# A nanobody against an archaeal MIP18 family-like protein

A tyrosine stands out from one helix of this archaeal MIP18 family-like domain-containing protein, offering a binder both an aromatic ring and a hydroxyl group. An aspartate, a pair of leucines and a tryptophan-bearing loop share the site.

Target sequence: MSGGAMSEKKRRASLLQVASLLKAWPEPHGQNELNIKAVDLNDGLLRIAIEPSRSQCPCCLLDLAYLRTKLAKKKGIDNVHIEVMGVPAANRWTKSLNR

Starting nanobody: QVQLQESGGGLVQAGGSLRLSCAASGRTSGIIAMGWFRQAPGTEREFVAAIMWSDGVTYYADSVKGRFTISIDKAKNTVYLQMNSLKPEDTAVYYCAAFAELYGGERKLYWGQGTQVTVSS

This is the structural model for those sequences.
Amino acid sequence: MSGGAMSEKKRRASLLQVASLLKAWPEPHGQNELNIKAVDLNDGLLRIAIEPSRSQCPCCLLDLAYLRTKLAKKKGIDNVHIEVMGVPAANRWTKSLNR
Amino acid sequence: QVQLQESGGGLVQAGGSLRLSCAASGRTSGIIAMGWFRQAPGTEREFVAAIMWSDGVTYYADSVKGRFTISIDKAKNTVYLQMNSLKPEDTAVYYCAAFAELYGGERKLYWGQGTQVTVSS
């Protein structure tokens, strides 16, 4: 039975894999890196806050939906919540992405 | 690498219905999502609806939510747009789009040639 040090080691390893994937995931329209505002992994729930570079780009919404599916496949991640911020439709994007 | 062929456009009276179809061919294994955009003269091309290929999750523009339904037939690599309760403001050229991942990880939109929908009052 693993202790807390083993669980925290696994959590940190999962976060490293997440960071690597995010760094290699440019926005589809301009090659900009994703503007990541926060990342948290707690009890298998990965939360990421992102500010898109364009406020009205549906391909960006679809790209974030795709990113969510890729992150959910990573070891140690049971669910992914992507919070969109900094754009007029942020709440609607967030609701759409995380259903 | 993806070719898209739209059909189903036409002239319809306000309150009427149309169903658009779009068949994808070529390298379809990389398709992430398919959908529809539209463009009226003098305006920018605007998003209408999309559906994720793997899990069927749908997205709609607010202006069409409740009136339009997007669906897929994976066996035919085809996306459909059922348009009900049509209004004159829905008049536009409707473009099929496919969002696909290319070899090497690039993600790109592919476009069809468009089909005209005209809603008369």
């Amino acid at each position: 039975m693993s202790g807390g040090a083993m669980s925290e080691k696994k959590r940190r390893a999962s976060l490293l894999q997440v960071a690597s994937l995010l760094k290699a995931w440019p926005e589809p329209h301009g090659q900009n890196e994703l503007n990541i505002k926060a990342v948290d992994l707690n009890d298998g729930l990965l939360r990421i806050a992102i500010e898109p570079s364009r406020s009205q780009c549906p391909c960006c919404l679809l790209d974030l939906a795709y990113l969510r599916t890729k992150l959910a496949k990573k070891k140690g991640i049971d669910n992914v919540h992507i919070e969109v911020m900094g754009v007029p439709a942020a709440n609607r994007w967030t609701k759409s992405l995380n259903r | 690498q993806v070719q898209l062929q739209e059909s189903g456009g036409g002239l319809v009276q306000a309150g009427g219905s149309l169903r658009l179809s779009c068949a994808a061919s070529g390298r379809t294994s990389g398709i992430i999502a398919m959908g529809w955009f539209r463009q009226a003269p003098g305006t920018e091309r605007e998003f209408v609806a999309a559906i994720m290929w793997s899990d069927g999750v749908t997205y709609y523009a607010d202006s069409v939510k409740g009136r339009f339904t997007i669906s897929i037939d994976k066996a035919k690599n085809t996306v459909y747009l059922q348009m009900n309760s049509l209004k004159p403001e829905d008049t536009a050229v409707y473009y099929c789009a496919a969002f696909a991942e290319l070899y090497g990880g690039e993600r790109k939109l592919y476009w069809g040639q468009g089909t005209q929908v005209t809603v008369s009052s």

All structures and binding outcomes here are predicted by a model, and none is measured in an assay. Numbering is sequential along each chain and follows no antibody scheme.

At the start, nanobody residues I32, E101 and R107 surround that tyrosine, target Y66, while A33, A50, Y59 and F99 cover target L62. Every mutation is in the nanobody, and each mutant is made from and compared with the best design so far.

## A33->G, F99->L, R107->K

Is this mutant a predicted gain, loss or neutral change for binding?

Result: A large loss. The model cannot place it reliably. Previously, A33 and F99 cover target L62, and R107 forms a salt bridge with target D63. Without new contacts to examine, no single mutation can be blamed.

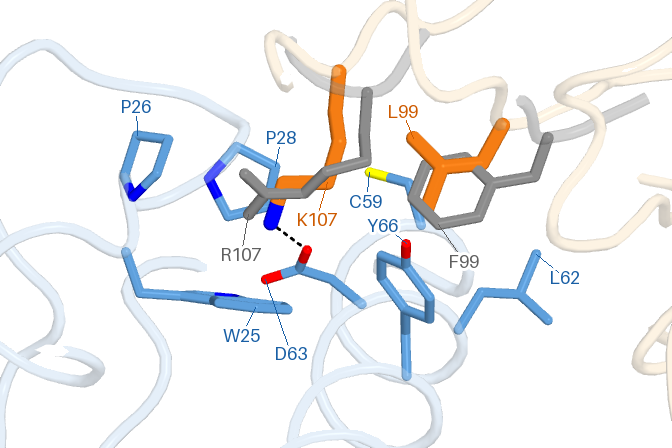
R107->K and F99->L near target W25, L62, D63 and Y66, with old side chains gray, new ones orange and target residues blue. Here and below, any dashes link polar atoms that lie close in one sampled model; the text goes by what most predictions agree on, which may be fewer bonds.

## A33->L, E101->W, R107->I

How is this mutant expected to bind compared with the best design so far?

Result: Far more weakly. No dependable complex emerges. Isoleucine cannot reproduce R107's salt bridge to target D63, and tryptophan replaces a hydrogen-bond partner of target Y66; either may contribute.

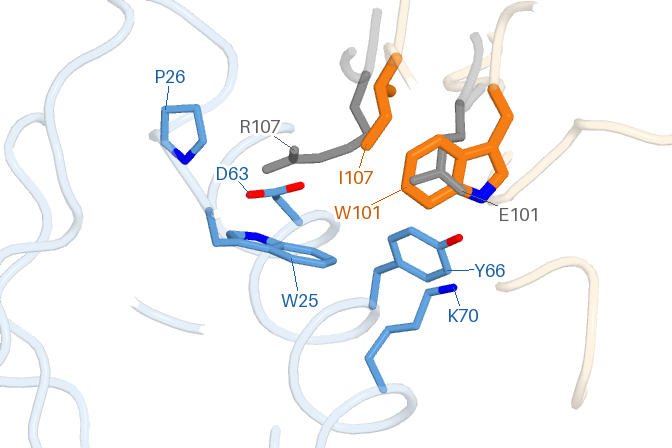
R107->I and E101->W, overlaid on the earlier pose, near target W25, D63 and Y66.

## I32->K, E101->G, R107->F

Do these mutations weaken or strengthen the modelled grip?

Result: They weaken it greatly. All three original side chains lie against target Y66, so the ring plausibly loses its surroundings, though the mutant's placement is uncertain.

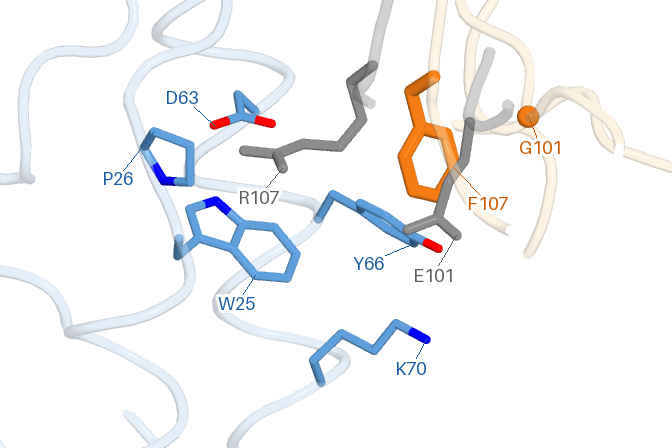
R107->F and E101->G, overlaid on the earlier pose, near target W25, D63 and Y66.

## V57->I, F99->L, K108->Y

Does predicted binding gain, lose or stay level?

Result: It gains, and this becomes the best design so far. L99 keeps phenylalanine's contacts with target L62 and D63 and adds Y66. Y108 meets target H29, where lysine had no steady partner; position 57 has none before or after. The nanobody shifts, bringing framework F37 onto target L62 as A33 and A50 leave it. A better nonpolar fit may explain the gain.

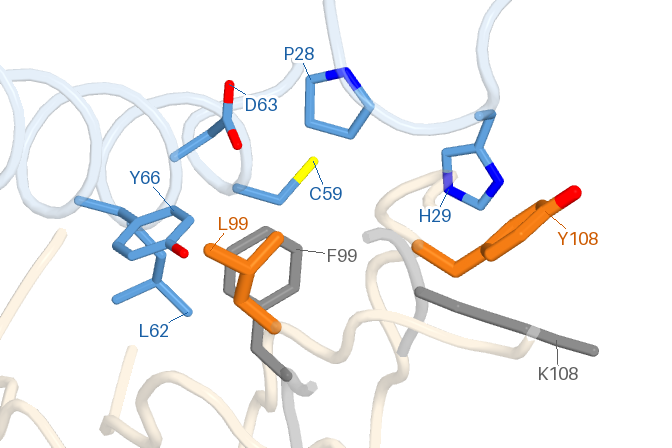
F99->L and K108->Y near target H29, L62, D63 and Y66.

## M52->I, Y59->F, Y108->K

How does this mutant's computed binding compare?

Result: It is weaker. I52 and F59 both reach target T69, but position 59 loses target R99, and K108 gives up target H29. The lost contacts may outweigh the new ones.

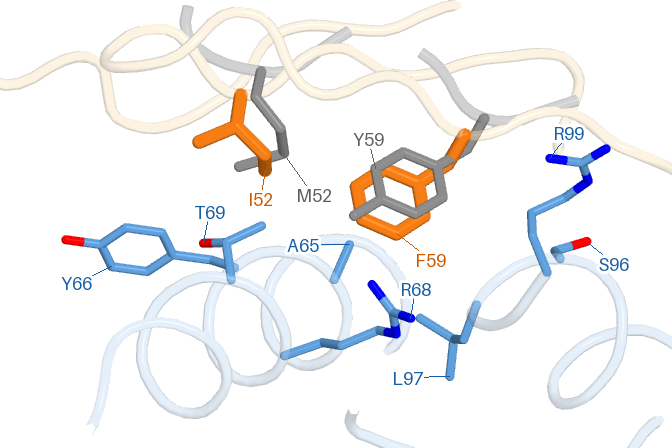
Y59->F and M52->I near target A65, T69, L97 and R99.

## R107->K

Does lysine here loosen or tighten the predicted hold?

Result: It loosens it greatly. In CDR3, K107 keeps the salt bridge to target D63 and still touches Y66, but loses target W25 and the hydrogen bonds to the P26 and H29 backbones. Charge alone appears insufficient: arginine's broad, flat tip can probably serve helix and loop together.

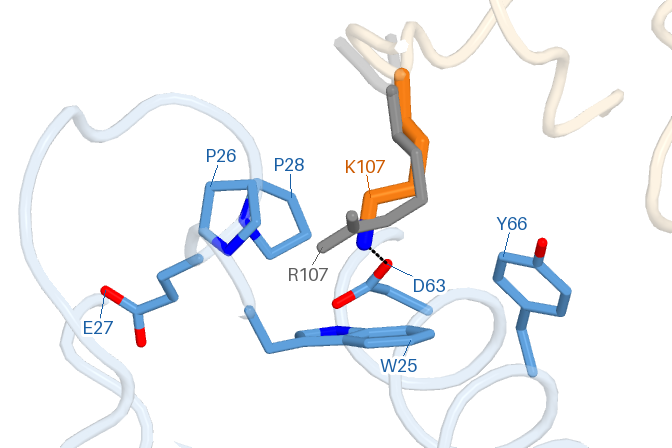
R107->K near target W25, P26, D63 and Y66.

## T58->K, R107->S, Y108->S

Is the expected effect on binding a gain, a loss or neutral?

Result: A large loss. The model settles on no clear arrangement. T58 only grazes the target beforehand, whereas R107 and Y108 hold the target loop from W25 to H29, which serines are probably too short to cover.

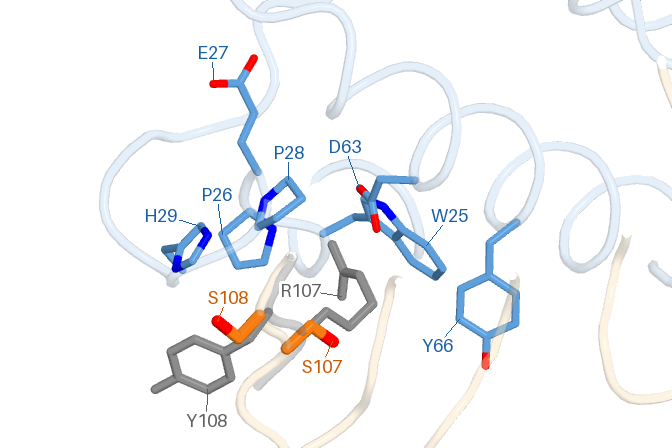
R107->S and Y108->S, overlaid on the earlier pose, near target W25, H29 and D63.

## I32->W

How well is this mutant predicted to bind?

Result: Far more weakly than the best design so far. I32 in CDR1 rests against target Y66, and tryptophan leaves no reliable pose. Its double ring may be too bulky for the space.

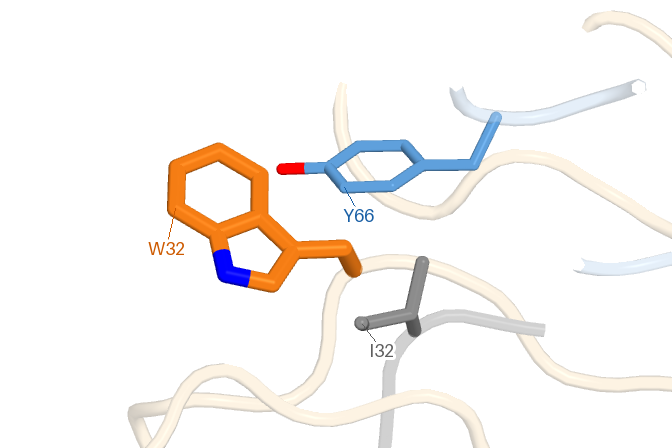
I32->W beside target Y66.

## I32->Y, D55->Y, Y59->L

Is the modelled grip weakened or strengthened?

Result: Weakened. Y32 adds a hydrogen bond to target D63, and Y55 settles against target T69. However, the pose shifts: position 59 trades target A65, L97 and R99 for L61 and L62, and nanobody F37 loses target P58 and L62. The rearrangement seems to cost more than it brings.

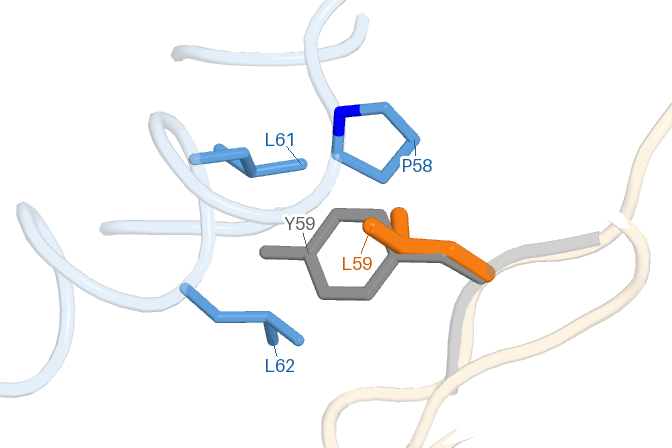
Y59->L, with the old binder overlaid on the new pose, near target P58, L61 and L62.

## E106->R

Does this charge reversal count as a gain, a loss or neutral for predicted binding?

Result: Neutral, and it is not kept. E106 only brushes target G30. R106 reaches target Q31, while nanobody R107 and Y108 lose their contacts with target H29, possibly an even trade.

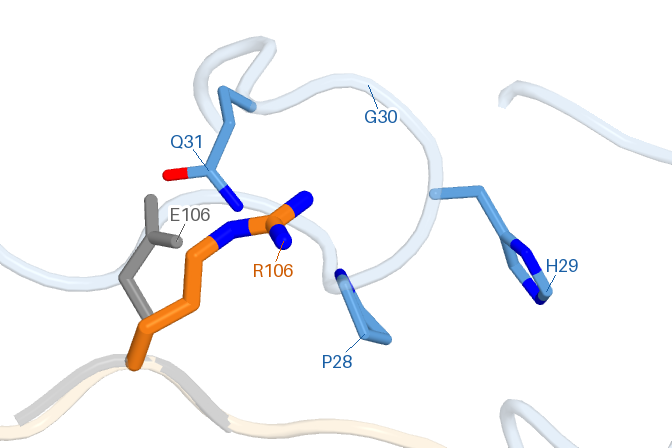
E106->R near target H29, G30 and Q31.

## L109->V

How does computed binding compare with valine here?

Result: It is tighter, and the mutation is carried forward. L109 touches target P28 and C59 and makes a backbone hydrogen bond to H29; V109 retains only the C59 contact. The contacts do not explain the improvement.

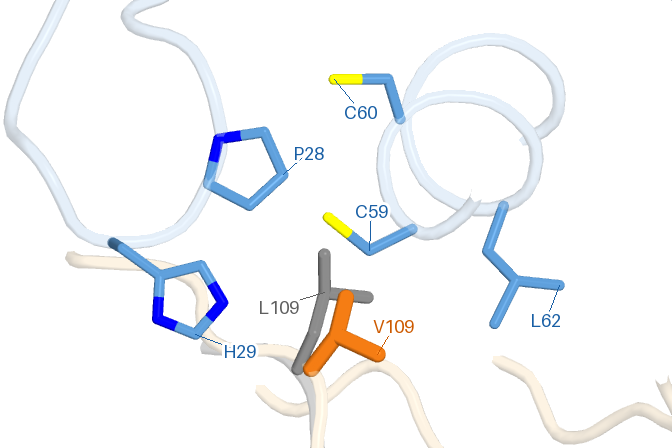
L109->V near target P28, H29 and C59.

## Y59->F, A98->S, Y108->S

Do these mutations strengthen or weaken the expected hold?

Result: They weaken it. F59 keeps target A65 and L97, and position 98 stays marginal. S108 loses the ring's contact with target H29, and R107's backbone bond to that residue also disappears. A looser hold on the loop is a plausible cause, though not isolated.

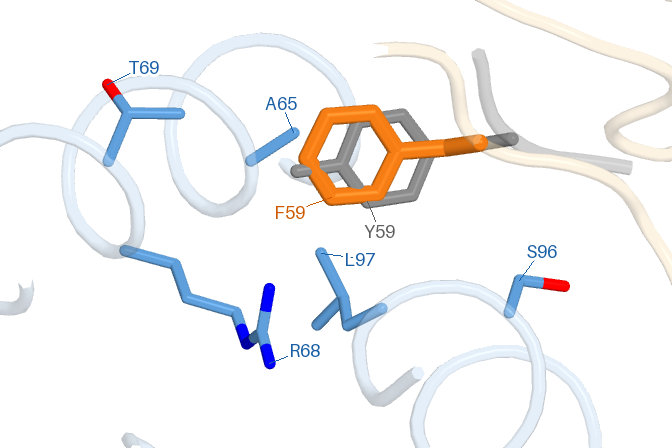
Y59->F near target A65, R68 and L97.

## M52->L, A100->V, E101->R

For predicted binding, is this a gain, a loss or neither?

Result: A gain, and all three mutations are kept. Position 52 in CDR2 moves from target A65 to Y66 and T69. R101 hydrogen-bonds to target Y66, which glutamate by now hardly reaches, while position 100 still has no steady partner. Closer enclosure of the tyrosine may help, but the credit cannot be divided.

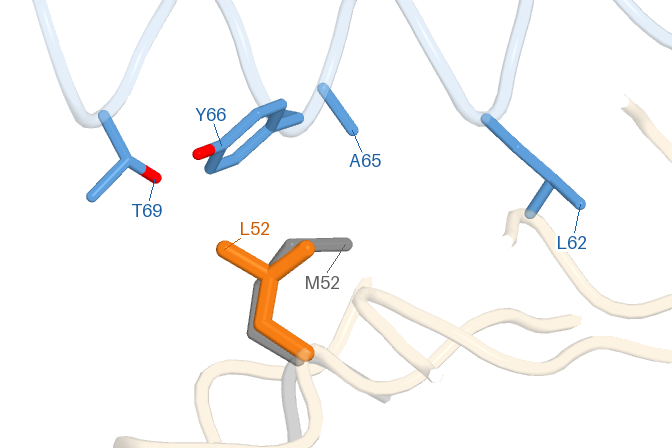
M52->L near target A65, Y66 and T69.

## L99->F

How is the nanobody expected to bind with phenylalanine restored?

Result: Far more weakly. F99 keeps leucine's contacts with target L62, D63 and Y66 and adds C59. Yet nanobody R107 loses target Y66 and its backbone bond to H29, suggesting that the larger ring disturbs the arginine's seating.

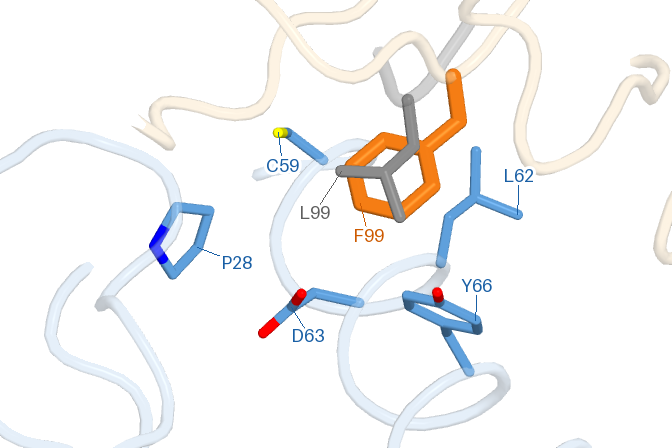
L99->F near target C59, L62, D63 and Y66.

## I32->R, Y59->T, V109->P

Does the computed grip tighten or slacken?

Result: It slackens sharply. No trustworthy pose remains. The mutations replace side chains lying against target Y66, A65, L97 and C59, and remove the tyrosine that hydrogen-bonds to target R68. Any of these changes could matter.

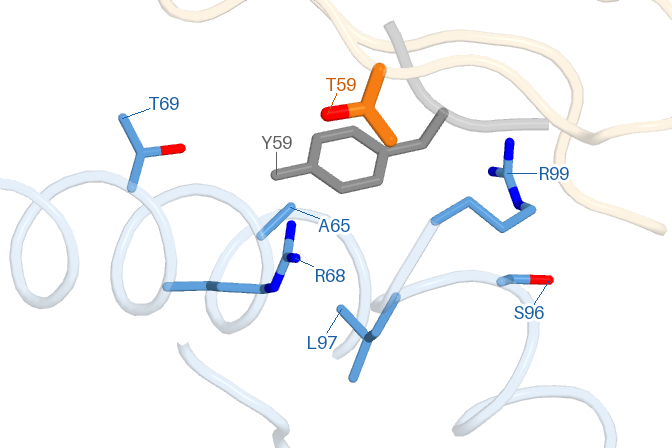
Y59->T near target A65, R68 and L97.

## E106->S, R107->L, Y108->I

Is modelled binding improved, reduced or unchanged?

Result: Greatly reduced. The mutant cannot be positioned with confidence. Leucine has neither R107's charge for target D63 nor its hydrogen-bond donors for target P26, a likely cost, although the ring beside target H29 goes too.

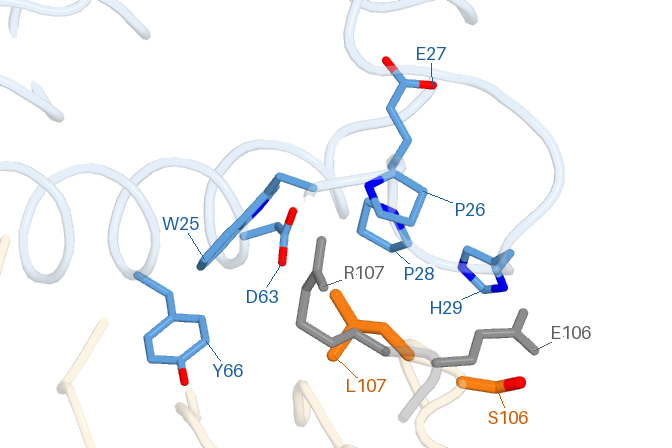
R107->L and E106->S, overlaid on the earlier pose, near target P26, H29 and D63.

## L52->Y, D55->G, R101->N

How does predicted binding compare with the best design so far?

Result: It is much weaker. Y52 hydrogen-bonds to the backbone of target L62 and Y66 but leaves T69. G55 has no steady contact, and N101 loses arginine's bond to target Y66. The new hydrogen bonds apparently fail to compensate.

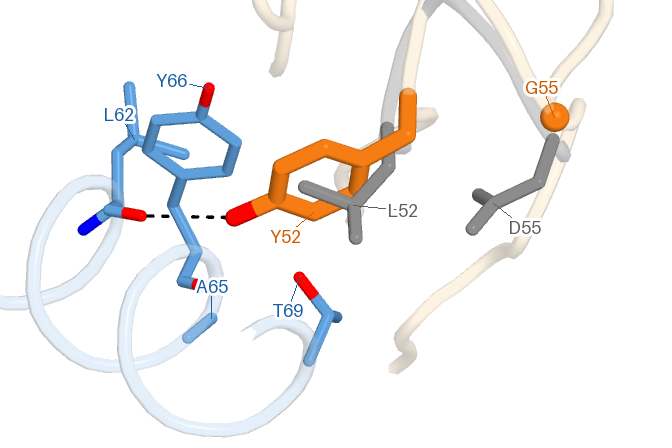
L52->Y and D55->G near target L62, Y66 and T69.

## D55->W, R107->L, Y108->G

Do these mutations weaken or strengthen the predicted grip?

Result: They weaken it severely. The complex is too uncertain to interpret. D55 only skims target T69 beforehand, so losing the R107 and Y108 contacts with target W25, H29 and D63 seems the likelier cause.

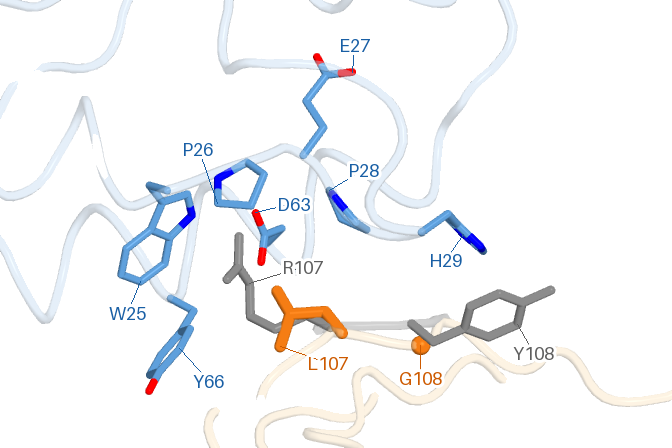
R107->L and Y108->G, overlaid on the earlier pose, near target W25, H29 and D63.

## What does this target want from a binder?

The best design overall carries M52->L, V57->I, F99->L, A100->V, E101->R, K108->Y and L109->V. It is predicted to bind far better than the start, with a confidently modelled interface.

Final nanobody: QVQLQESGGGLVQAGGSLRLSCAASGRTSGIIAMGWFRQAPGTEREFVAAILWSDGITYYADSVKGRFTISIDKAKNTVYLQMNSLKPEDTAVYYCAALVRLYGGERYVYWGQGTQVTVSS

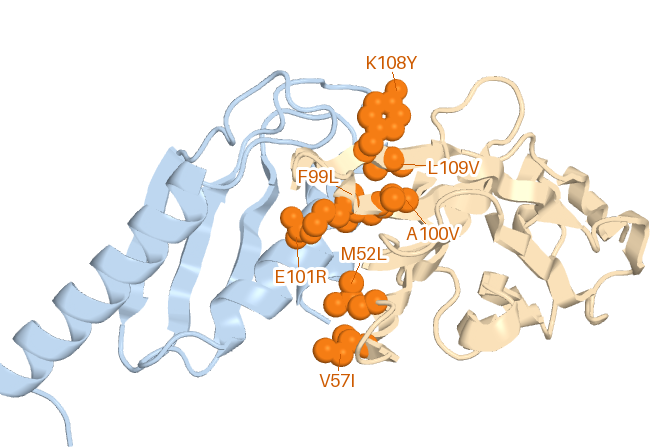
The whole final complex, with the target pale blue, the binder pale orange and side chains that differ from the start as orange spheres.

The predictions favor arginine at nanobody position 107, linking target D63 and Y66 to the W25 loop. They also favor modest aliphatic side chains: I32 against target Y66, L99 across target L62, D63 and Y66, and V109 on target C59. A single mutation supports each of these choices.

Evidence for nanobody L52 and R101 around target Y66, Y108 on target H29, and Y59 on target A65, R68 and L97 comes only from combined mutations. Framework aromatics F37, F47 and W111 cover the target's P58 to L62 stretch, and nanobody D62 pairs with target K95, though none of these is varied.

The predictions argue against replacing R107, even with lysine, and against aromatic bulk at nanobody positions 32 and 99. They give little reward to new contacts that come at the expense of those around the target's tyrosine and neighboring loop.